Mutating a nanobody against a TetR family regulator

The target is a TetR family transcriptional regulator C-terminal domain-containing protein from Actinomycetes.

Target sequence: MLAFAAHAIGRSAAARIAGHLHADLPGLERAQLMLEELLPLDEDRRVEVDVWLACRVRSRVDESLAELRGTGWAGERHICRLAVASCHDTPSPEIGKEFADAGMERQAARLHVFMDGLTLQTAAYSRNFTRRASAQSSVKSCAC

Starting nanobody, numbered sequentially rather than by an antibody scheme: EVQLVESGGGLVQAGGSLRLSCVASGILSLKGDLAWYRQPPGNERDWVATILLGYPIYADSVKGRFTVSRDNAKNTLYLQMNSLEPEDTATYYCWDIYRRIWGQGTLVTVSS

Co-folded model of the target and the binder:
Amino acid sequence: MLAFAAHAIGRSAAARIAGHLHADLPGLERAQLMLEELLPLDEDRRVEVDVWLACRVRSRVDESLAELRGTGWAGERHICRLAVASCHDTPSPEIGKEFADAGMERQAARLHVFMDGLTLQTAAYSRNFTRRASAQSSVKSCAC
Amino acid sequence: EVQLVESGGGLVQAGGSLRLSCVASGILSLKGDLAWYRQPPGNERDWVATILLGYPIYADSVKGRFTVSRDNAKNTLYLQMNSLEPEDTATYYCWDIYRRIWGQGTLVTVSS
């Protein structure tokens, strides 16, 4: 059940992110919109985040989910690298590869940690609508 | 040096089908996230389809009619185009998301 749901969510999120990635947008705006697809900013994305968090926790004790945990983390990191590259209007590394520029790679890693924190806080404190607006603003600031 | 070469374009009647290919030379960069764009005569390039994180993703205008796929052994990205309409007339380009490199394009003309 969880693995099937996680793959369906991954496909849906990737589709929305691809739409932004290929849109004719300023690089900062593109980065922000791509990252926001990973946040629980409406009912549908809240459900996606809740399922993904449940899958991540279960995978620590369910070996059948270990590969999904790894590919999920790698996918999230890759989206963060795409966002950082978009902000700087530079080529991104291939999936699974780091930026050659150590500073840009640190920025992508920091952004990934920040996104995990935002996701957890907004999911745990869903009644705090102000935090959702603040999360959107903070994502924009952190991507660049 | 990576180069992208599209092929398979041509003249086809409405309702017909074509299969486009994009071959990468040099590094095996086509394993990753790649895209198809098209430029209709007199218009800007529009996104058509991409593979992102292993998922095939389509623009609304081509969903259900076009299928993107990849053959890693041949380092080739494909675009199967079915139920073609005159509005699909365009030069089709392969785009490497990571290196931001365009191919030279292949012309598709769909006659009514």
């Amino acid at each position: 059940m969880l693995a099937f749901a996680a793959h369906a969510i991954g496909r849906s999120a990737a589709a929305r992110i691809a739409g932004h990635l290929h849109a004719d947008l300023p690089g900062l705006e593109r980065a922000q919109l791509m990252l926001e697809e990973l946040l629980p900013l409406d009912e549908d994305r809240r459900v996606e985040v809740d399922v993904w968090l449940a899958c991540r926790v279960r995978s620590r004790v369910d070996e059948s989910l270990a590969e999904l945990r790894g590919t999920g983390w790698a996918g999230e990191r890759h989206i963060c690298r795409l966002a950082v590259a978009s902000c700087h209007d530079t080529p991104s590394p291939e999936i699974g590869k780091e930026f050659a520029d150590a500073g840009m790679e640190r920025q992508a890693a920091r952004l990934h940690v920040f996104m995990d924190g935002l996701t957890l806080q907004t999911a745990a404190y869903s009644r705090n609508f102000t935090r959702r607006a603040s999360a959107q603003s903070s994502v924009k600031s952190c991507a660049c | 040096e990576v180069q992208l070469v599209e092929s398979g374009g041509g003249l086809v009647q409405a309702g017909g089908s074509l299969r486009l290919s994009c071959v990468a030379s040099g590094i095996l960069s086509l394993k990753g996230d790649l895209a198809w764009y098209r430029q209709p005569p007199g218009n800007e390039r529009d996104w058509v389809a991409t593979i992102l994180l292993g998922y095939p993703i389509y623009a609304d205008s081509v969903k259900g009619r076009f299928t993107v796929s990849r053959d890693n052994a041949k380092n080739t990205l494909y675009l199967q185009m079915n139920s073609l309409e005159p509005e699909d007339t365009a030069t089709y380009y392969c785009w490497d998301i990571y290196r931001r490199i365009w191919g030279q394009g292949t012309l598709v003309t769909v006659s009514s």

Every structure and outcome here comes from a computed prediction of the interface, and none from a laboratory measurement.

The first candidate carries Tyr55Lys in the nanobody's CDR2, and predicted binding is far weaker than for the starting design. Tyr55 lies against Gly10, Arg11 and Ala14 on a target helix, whereas with lysine the nanobody cannot be placed reliably. Glycine and alanine probably leave a shallow surface that suits a flat ring, and a positive charge may be unwelcome beside target Arg11. The starting sequence remains the working design.

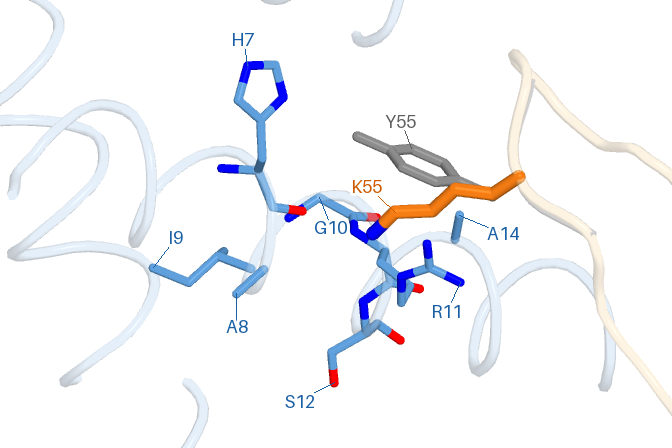
Tyr55Lys is laid onto the earlier design's pose, with the old side chain gray, the new one orange and target residues, including Gly10, Arg11 and Ala14, blue. Only one of the repeated predictions is pictured each time, with dashes for its possible hydrogen bonds; the text follows the consensus of the predictions, so the two can differ.

With Tyr98Thr, in CDR3, computed binding goes up. The tyrosine hydrogen-bonds to target His78 and rests against His78, Pro93 and Glu94, while its backbone pairs with that of target Ser92. Threonine gives up His78 but keeps the backbone hydrogen bond and the contact with Pro93. Next door, binder Arg99 gains packing against target Glu94, and binder Arg100 against target Asp89. A smaller side chain may let CDR3 settle more closely along this target loop. The mutation enters the working design.

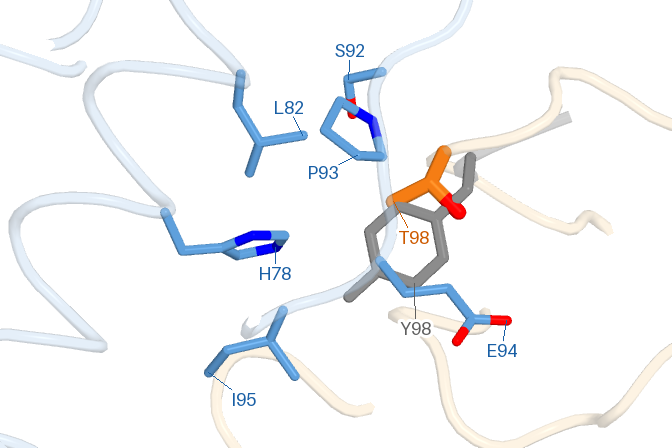
Tyr98Thr is shown with target His78, Ser92, Pro93 and Glu94.

Tyr55Phe, in CDR2, leaves predicted binding about the same. Phenylalanine covers target Gly10, Arg11 and Ala14 as tyrosine does, and also reaches His7. Set beside the lysine result, this suggests that the ring does the work and the hydroxyl is dispensable. The working design keeps Tyr55.

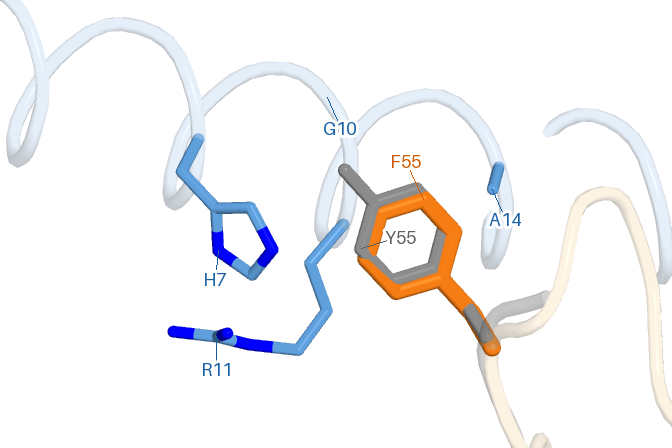
Tyr55Phe appears beside target His7, Gly10, Arg11 and Ala14.

The CDR2 mutation Leu52Gln sends computed binding sharply down. Leucine sits on a nonpolar patch formed by target Ala14, Ile17 and Ala18, and the glutamine candidate has no dependable binding geometry. The two side chains are of similar size, so the likely difficulty is burying a polar amide against side chains that cannot hydrogen-bond to it. Leucine stays.

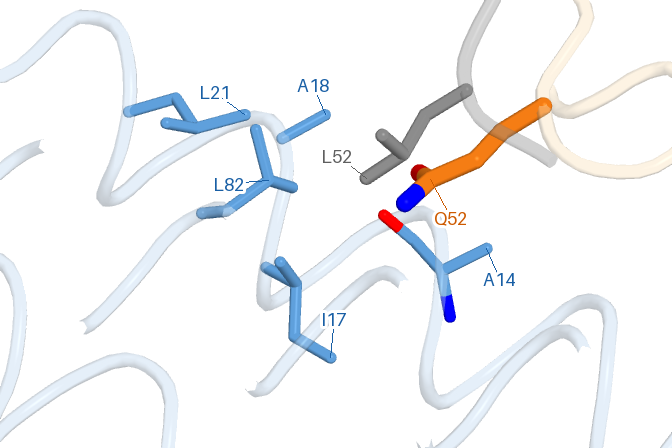
Leu52Gln is drawn with target Ala14, Ile17, Ala18 and Leu21.

In CDR3, Arg99Ile makes predicted binding weaker. Arginine lies along target Glu94 and forms a salt bridge with it, while isoleucine only grazes target Pro91 and Ser92. Binder Arg100 also loses its hydrogen bond to the backbone of target Thr90. A short hydrocarbon cannot replace the charge pair, and the disturbance seems to spread to its neighbour. The mutation is dropped.

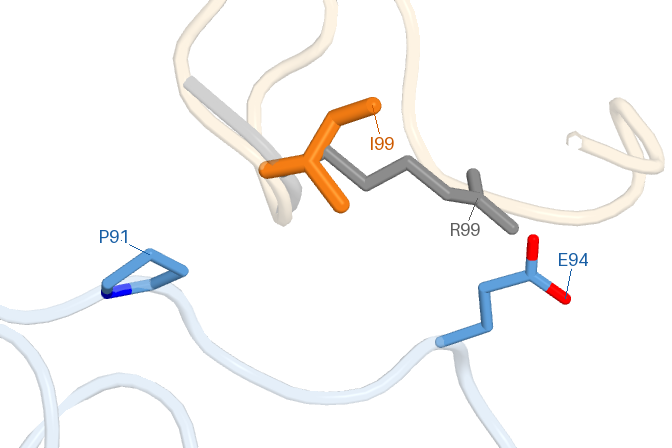
Arg99Ile is shown near target Pro91 and Glu94.

Computed binding goes down with Asp33His, a mutation in CDR1. Aspartate touches target His78 and hydrogen-bonds to it. Histidine instead contacts target Leu21 and bonds to His22, while binder Thr50 loses its hydrogen bond to that same His22 and binder Ile97 no longer packs against it. The new bond thus appears to come at the expense of existing partners, besides giving up the link to His78. Asp33 is retained.

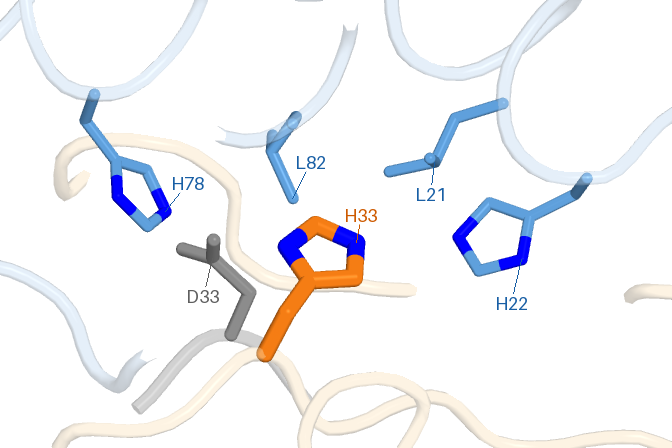
Asp33His appears among target Leu21, His22, His78 and Leu82.

For the candidate with Arg99Pro in CDR3, predicted binding is weaker. The salt bridge to target Glu94 disappears, and proline makes only glancing contact with target Pro91. Binder Arg100 loses its packing against target Asp89 and Thr90, along with its bond to the Thr90 backbone. A new contact between binder Trp95 and target His22 does not make up the difference. Proline and isoleucine both remove the charge and loosen the neighbouring arginine, which points to a shared cause. Arg99 stays in place.

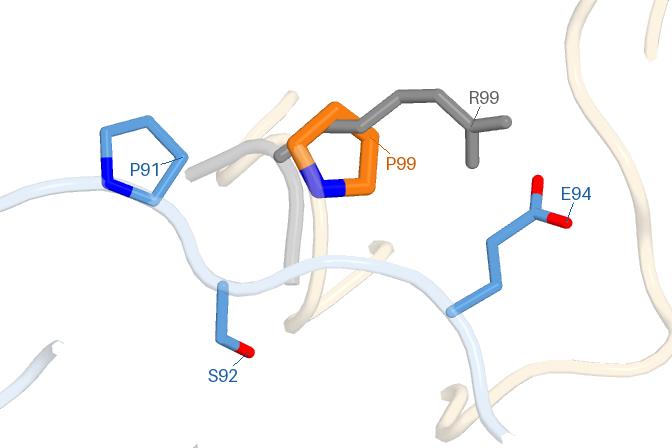
Arg99Pro is drawn beside target Pro91, Ser92 and Glu94.

Asp33Met, in CDR1, gives much weaker predicted binding. The hydrogen bond to target His78 is gone, and methionine merely brushes Leu21 and His78. The effect reaches CDR3, where Thr98 loses its backbone bond with target Ser92 and Arg99 its packing against target Glu94. Together with the histidine result, this suggests that a short hydrogen-bond acceptor facing His78 helps hold the surrounding contacts in register. The working design is unchanged.

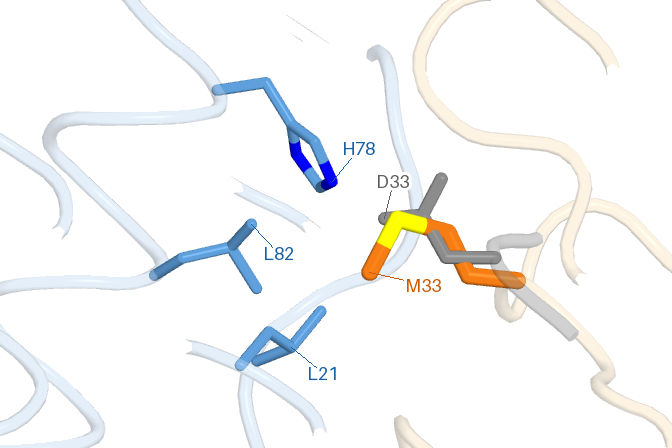
Asp33Met is shown with target Leu21, His78 and Leu82.

When CDR2 takes Thr50Lys, computed binding goes down. Threonine nestles against target His22 and hydrogen-bonds to it. Lysine finds no lasting contact with the target, and the nanobody docks differently. A long, charged side chain probably does not fit the space that the small hydroxyl-bearing one occupies. Thr50 is kept.

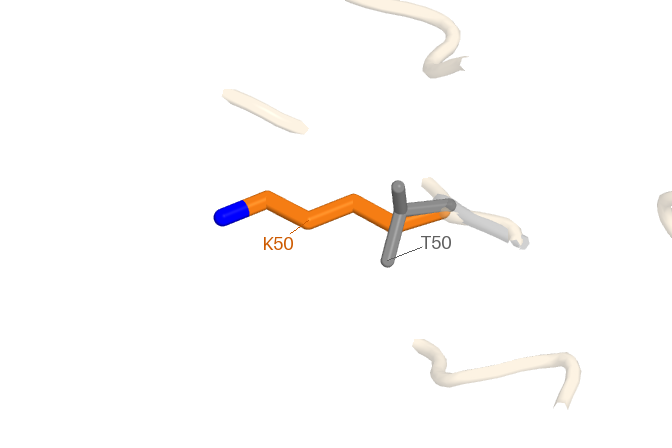
Thr50Lys is shown with the earlier binder laid onto the candidate's pose and no target residue near enough to draw.

Tyr58Ser, also in CDR2, makes predicted binding stronger. Neither tyrosine nor serine has a persistent contact with the target. Elsewhere, Trp47 in the binder framework gains packing against target Ala18, and binder Arg99 loses its packing against target Glu94. These shifts do not clearly explain the gain, which may be indirect. Ser58 joins Thr98 in the working design.

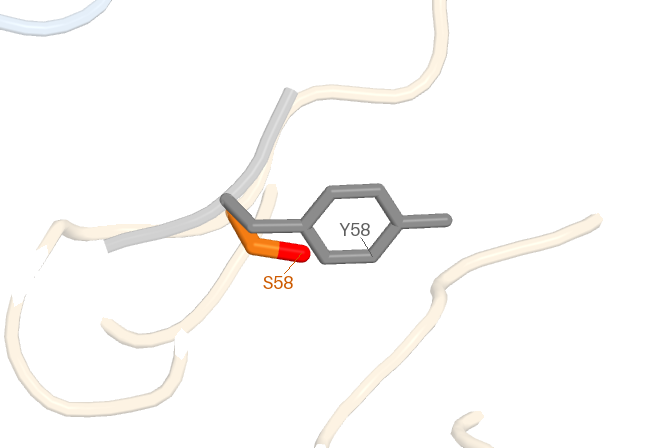
Tyr58Ser is shown with no target residue close enough to be drawn.

With Leu52Val in CDR2, predicted binding is weaker than for the updated working design. Valine still touches target Ala14 and Ala18 but, being a carbon shorter, no longer reaches Ile17. The loss is milder than with glutamine, suggesting that nonpolar character preserves the binding geometry while leucine's length completes the fit. The mutation is not carried forward.

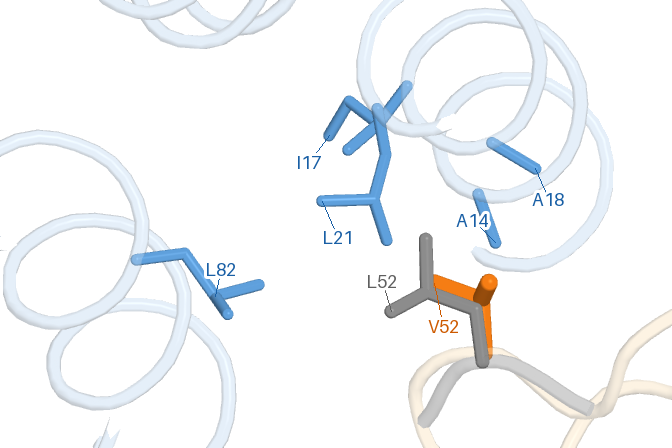
Leu52Val appears with target Ala14, Ile17, Ala18 and Leu21.

Computed binding is essentially unchanged by Ser29Asn in CDR1. Serine only skims target Glu94, and asparagine holds no consistent contact. The position seems to lie at the rim of the interface, where this exchange of small polar residues matters little. The working design keeps serine.

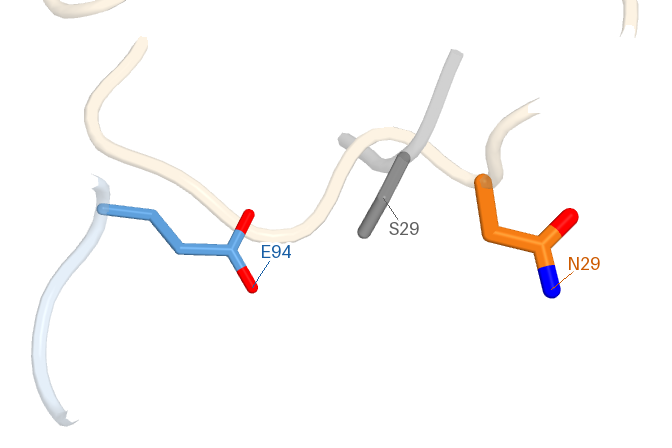
Ser29Asn is drawn with target Glu94.

Leu52Pro, in CDR2, takes computed binding steeply down. Where leucine covers target Ala14, Ile17 and Ala18, the proline candidate yields no trustworthy placement. Proline is nonpolar, but it lacks leucine's reach and constrains the backbone, so it may both uncover the patch and distort the loop carrying binder Leu53 and Tyr55. Leu52 remains.

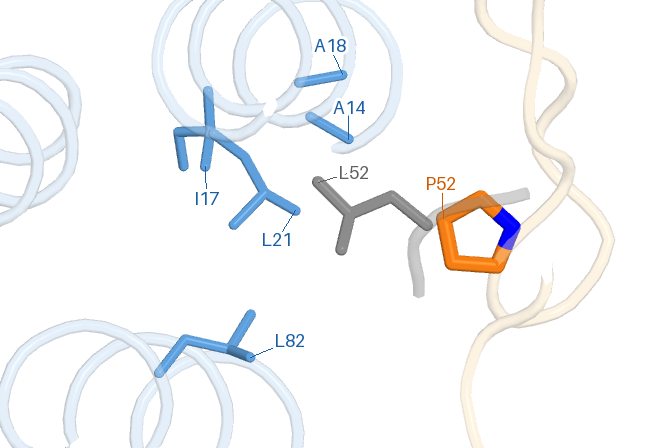
Leu52Pro is laid onto the earlier design's pose beside target Ala14, Ile17 and Ala18.

At the adjacent CDR2 position, Leu53Arg leaves predicted binding far weaker. Leucine fits against Gly75, His78 and Ile79 on a second target helix. With arginine the modelled complex is too uncertain for contacts to be assigned. The likely reason is that this compact, largely nonpolar site cannot accommodate a long, charged side chain. The candidate is set aside.

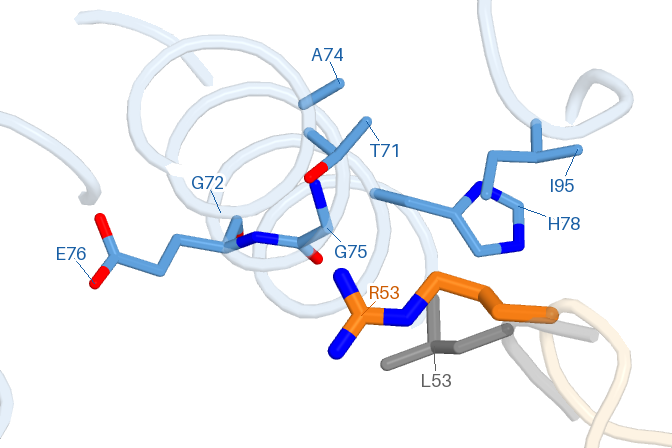
Leu53Arg is laid onto the earlier design's pose near target Gly75, Glu76 and His78.

With Thr98Asn in CDR3, computed binding goes up. Threonine, in the working design, pairs its backbone with target Ser92 and touches Ser92, Pro93 and Glu94. Asparagine preserves the backbone pairing and the packing against Pro93 and Glu94, and adds hydrogen bonds to Ser92 and to the backbone of Pro93. Binder Trp47 also gains a hydrogen bond to target His22. A compact amide, able both to donate and to accept, appears to match the loop's exposed polar groups better than threonine or tyrosine does. The mutation is kept.

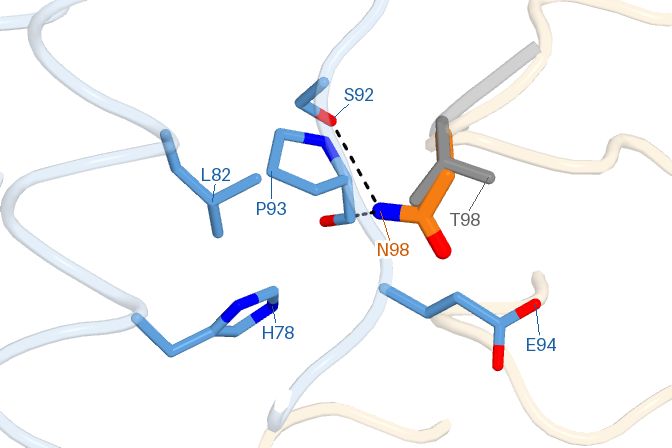
Thr98Asn is shown with target His78, Ser92, Pro93 and Glu94.

The best design overall differs from the start by Tyr58Ser and Tyr98Asn, the latter reached by way of threonine. Its predicted binding is far stronger than that of the starting nanobody, and its interface is modelled with confidence.

Final sequence: EVQLVESGGGLVQAGGSLRLSCVASGILSLKGDLAWYRQPPGNERDWVATILLGYPISADSVKGRFTVSRDNAKNTLYLQMNSLEPEDTATYYCWDINRRIWGQGTLVTVSS

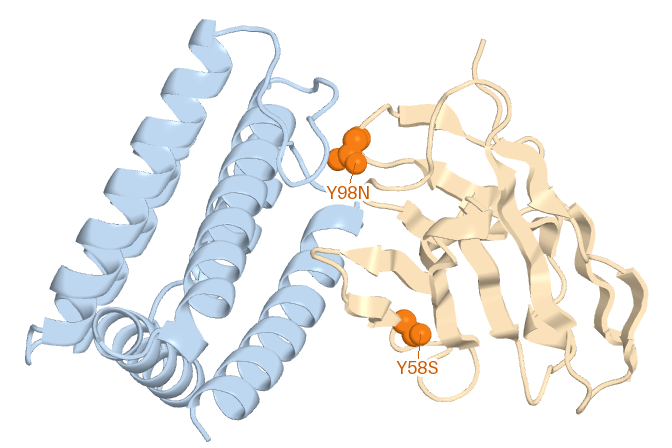
The whole final complex is shown with the target pale blue, the binder pale orange and the side chains from Tyr58Ser and Tyr98Asn as orange spheres.

On this target's helices, the predictions favor nonpolar side chains of the proper shape. Binder Leu52 spans target Ala14, Ile17 and Ala18, binder Leu53 meets target Gly75, His78 and Ile79, and an aromatic ring at binder position 55, either tyrosine or phenylalanine, covers target Gly10, Arg11 and Ala14. At the target's histidines they favor small polar partners, with binder Asp33 facing His78 and binder Thr50 facing His22. Binder Tyr37, Trp47, Ile57 and Ile97 complete this surface, although no candidate tests them.

Along the target loop from Asp89 to Glu94, the predictions favor hydrogen bonds and complementary charge: asparagine at binder position 98 for Ser92 and Pro93, arginine at 99 for Glu94, and the untested Arg100 for Asp89. Serine is preferred to tyrosine at binder position 58, for no evident reason in the contacts. The binder changes to avoid, by the same predictions, are positive charge at 50, 53 or 55, a polar, shorter or backbone-constraining residue at 52, a bulkier replacement for Asp33, and loss of the charge at 99.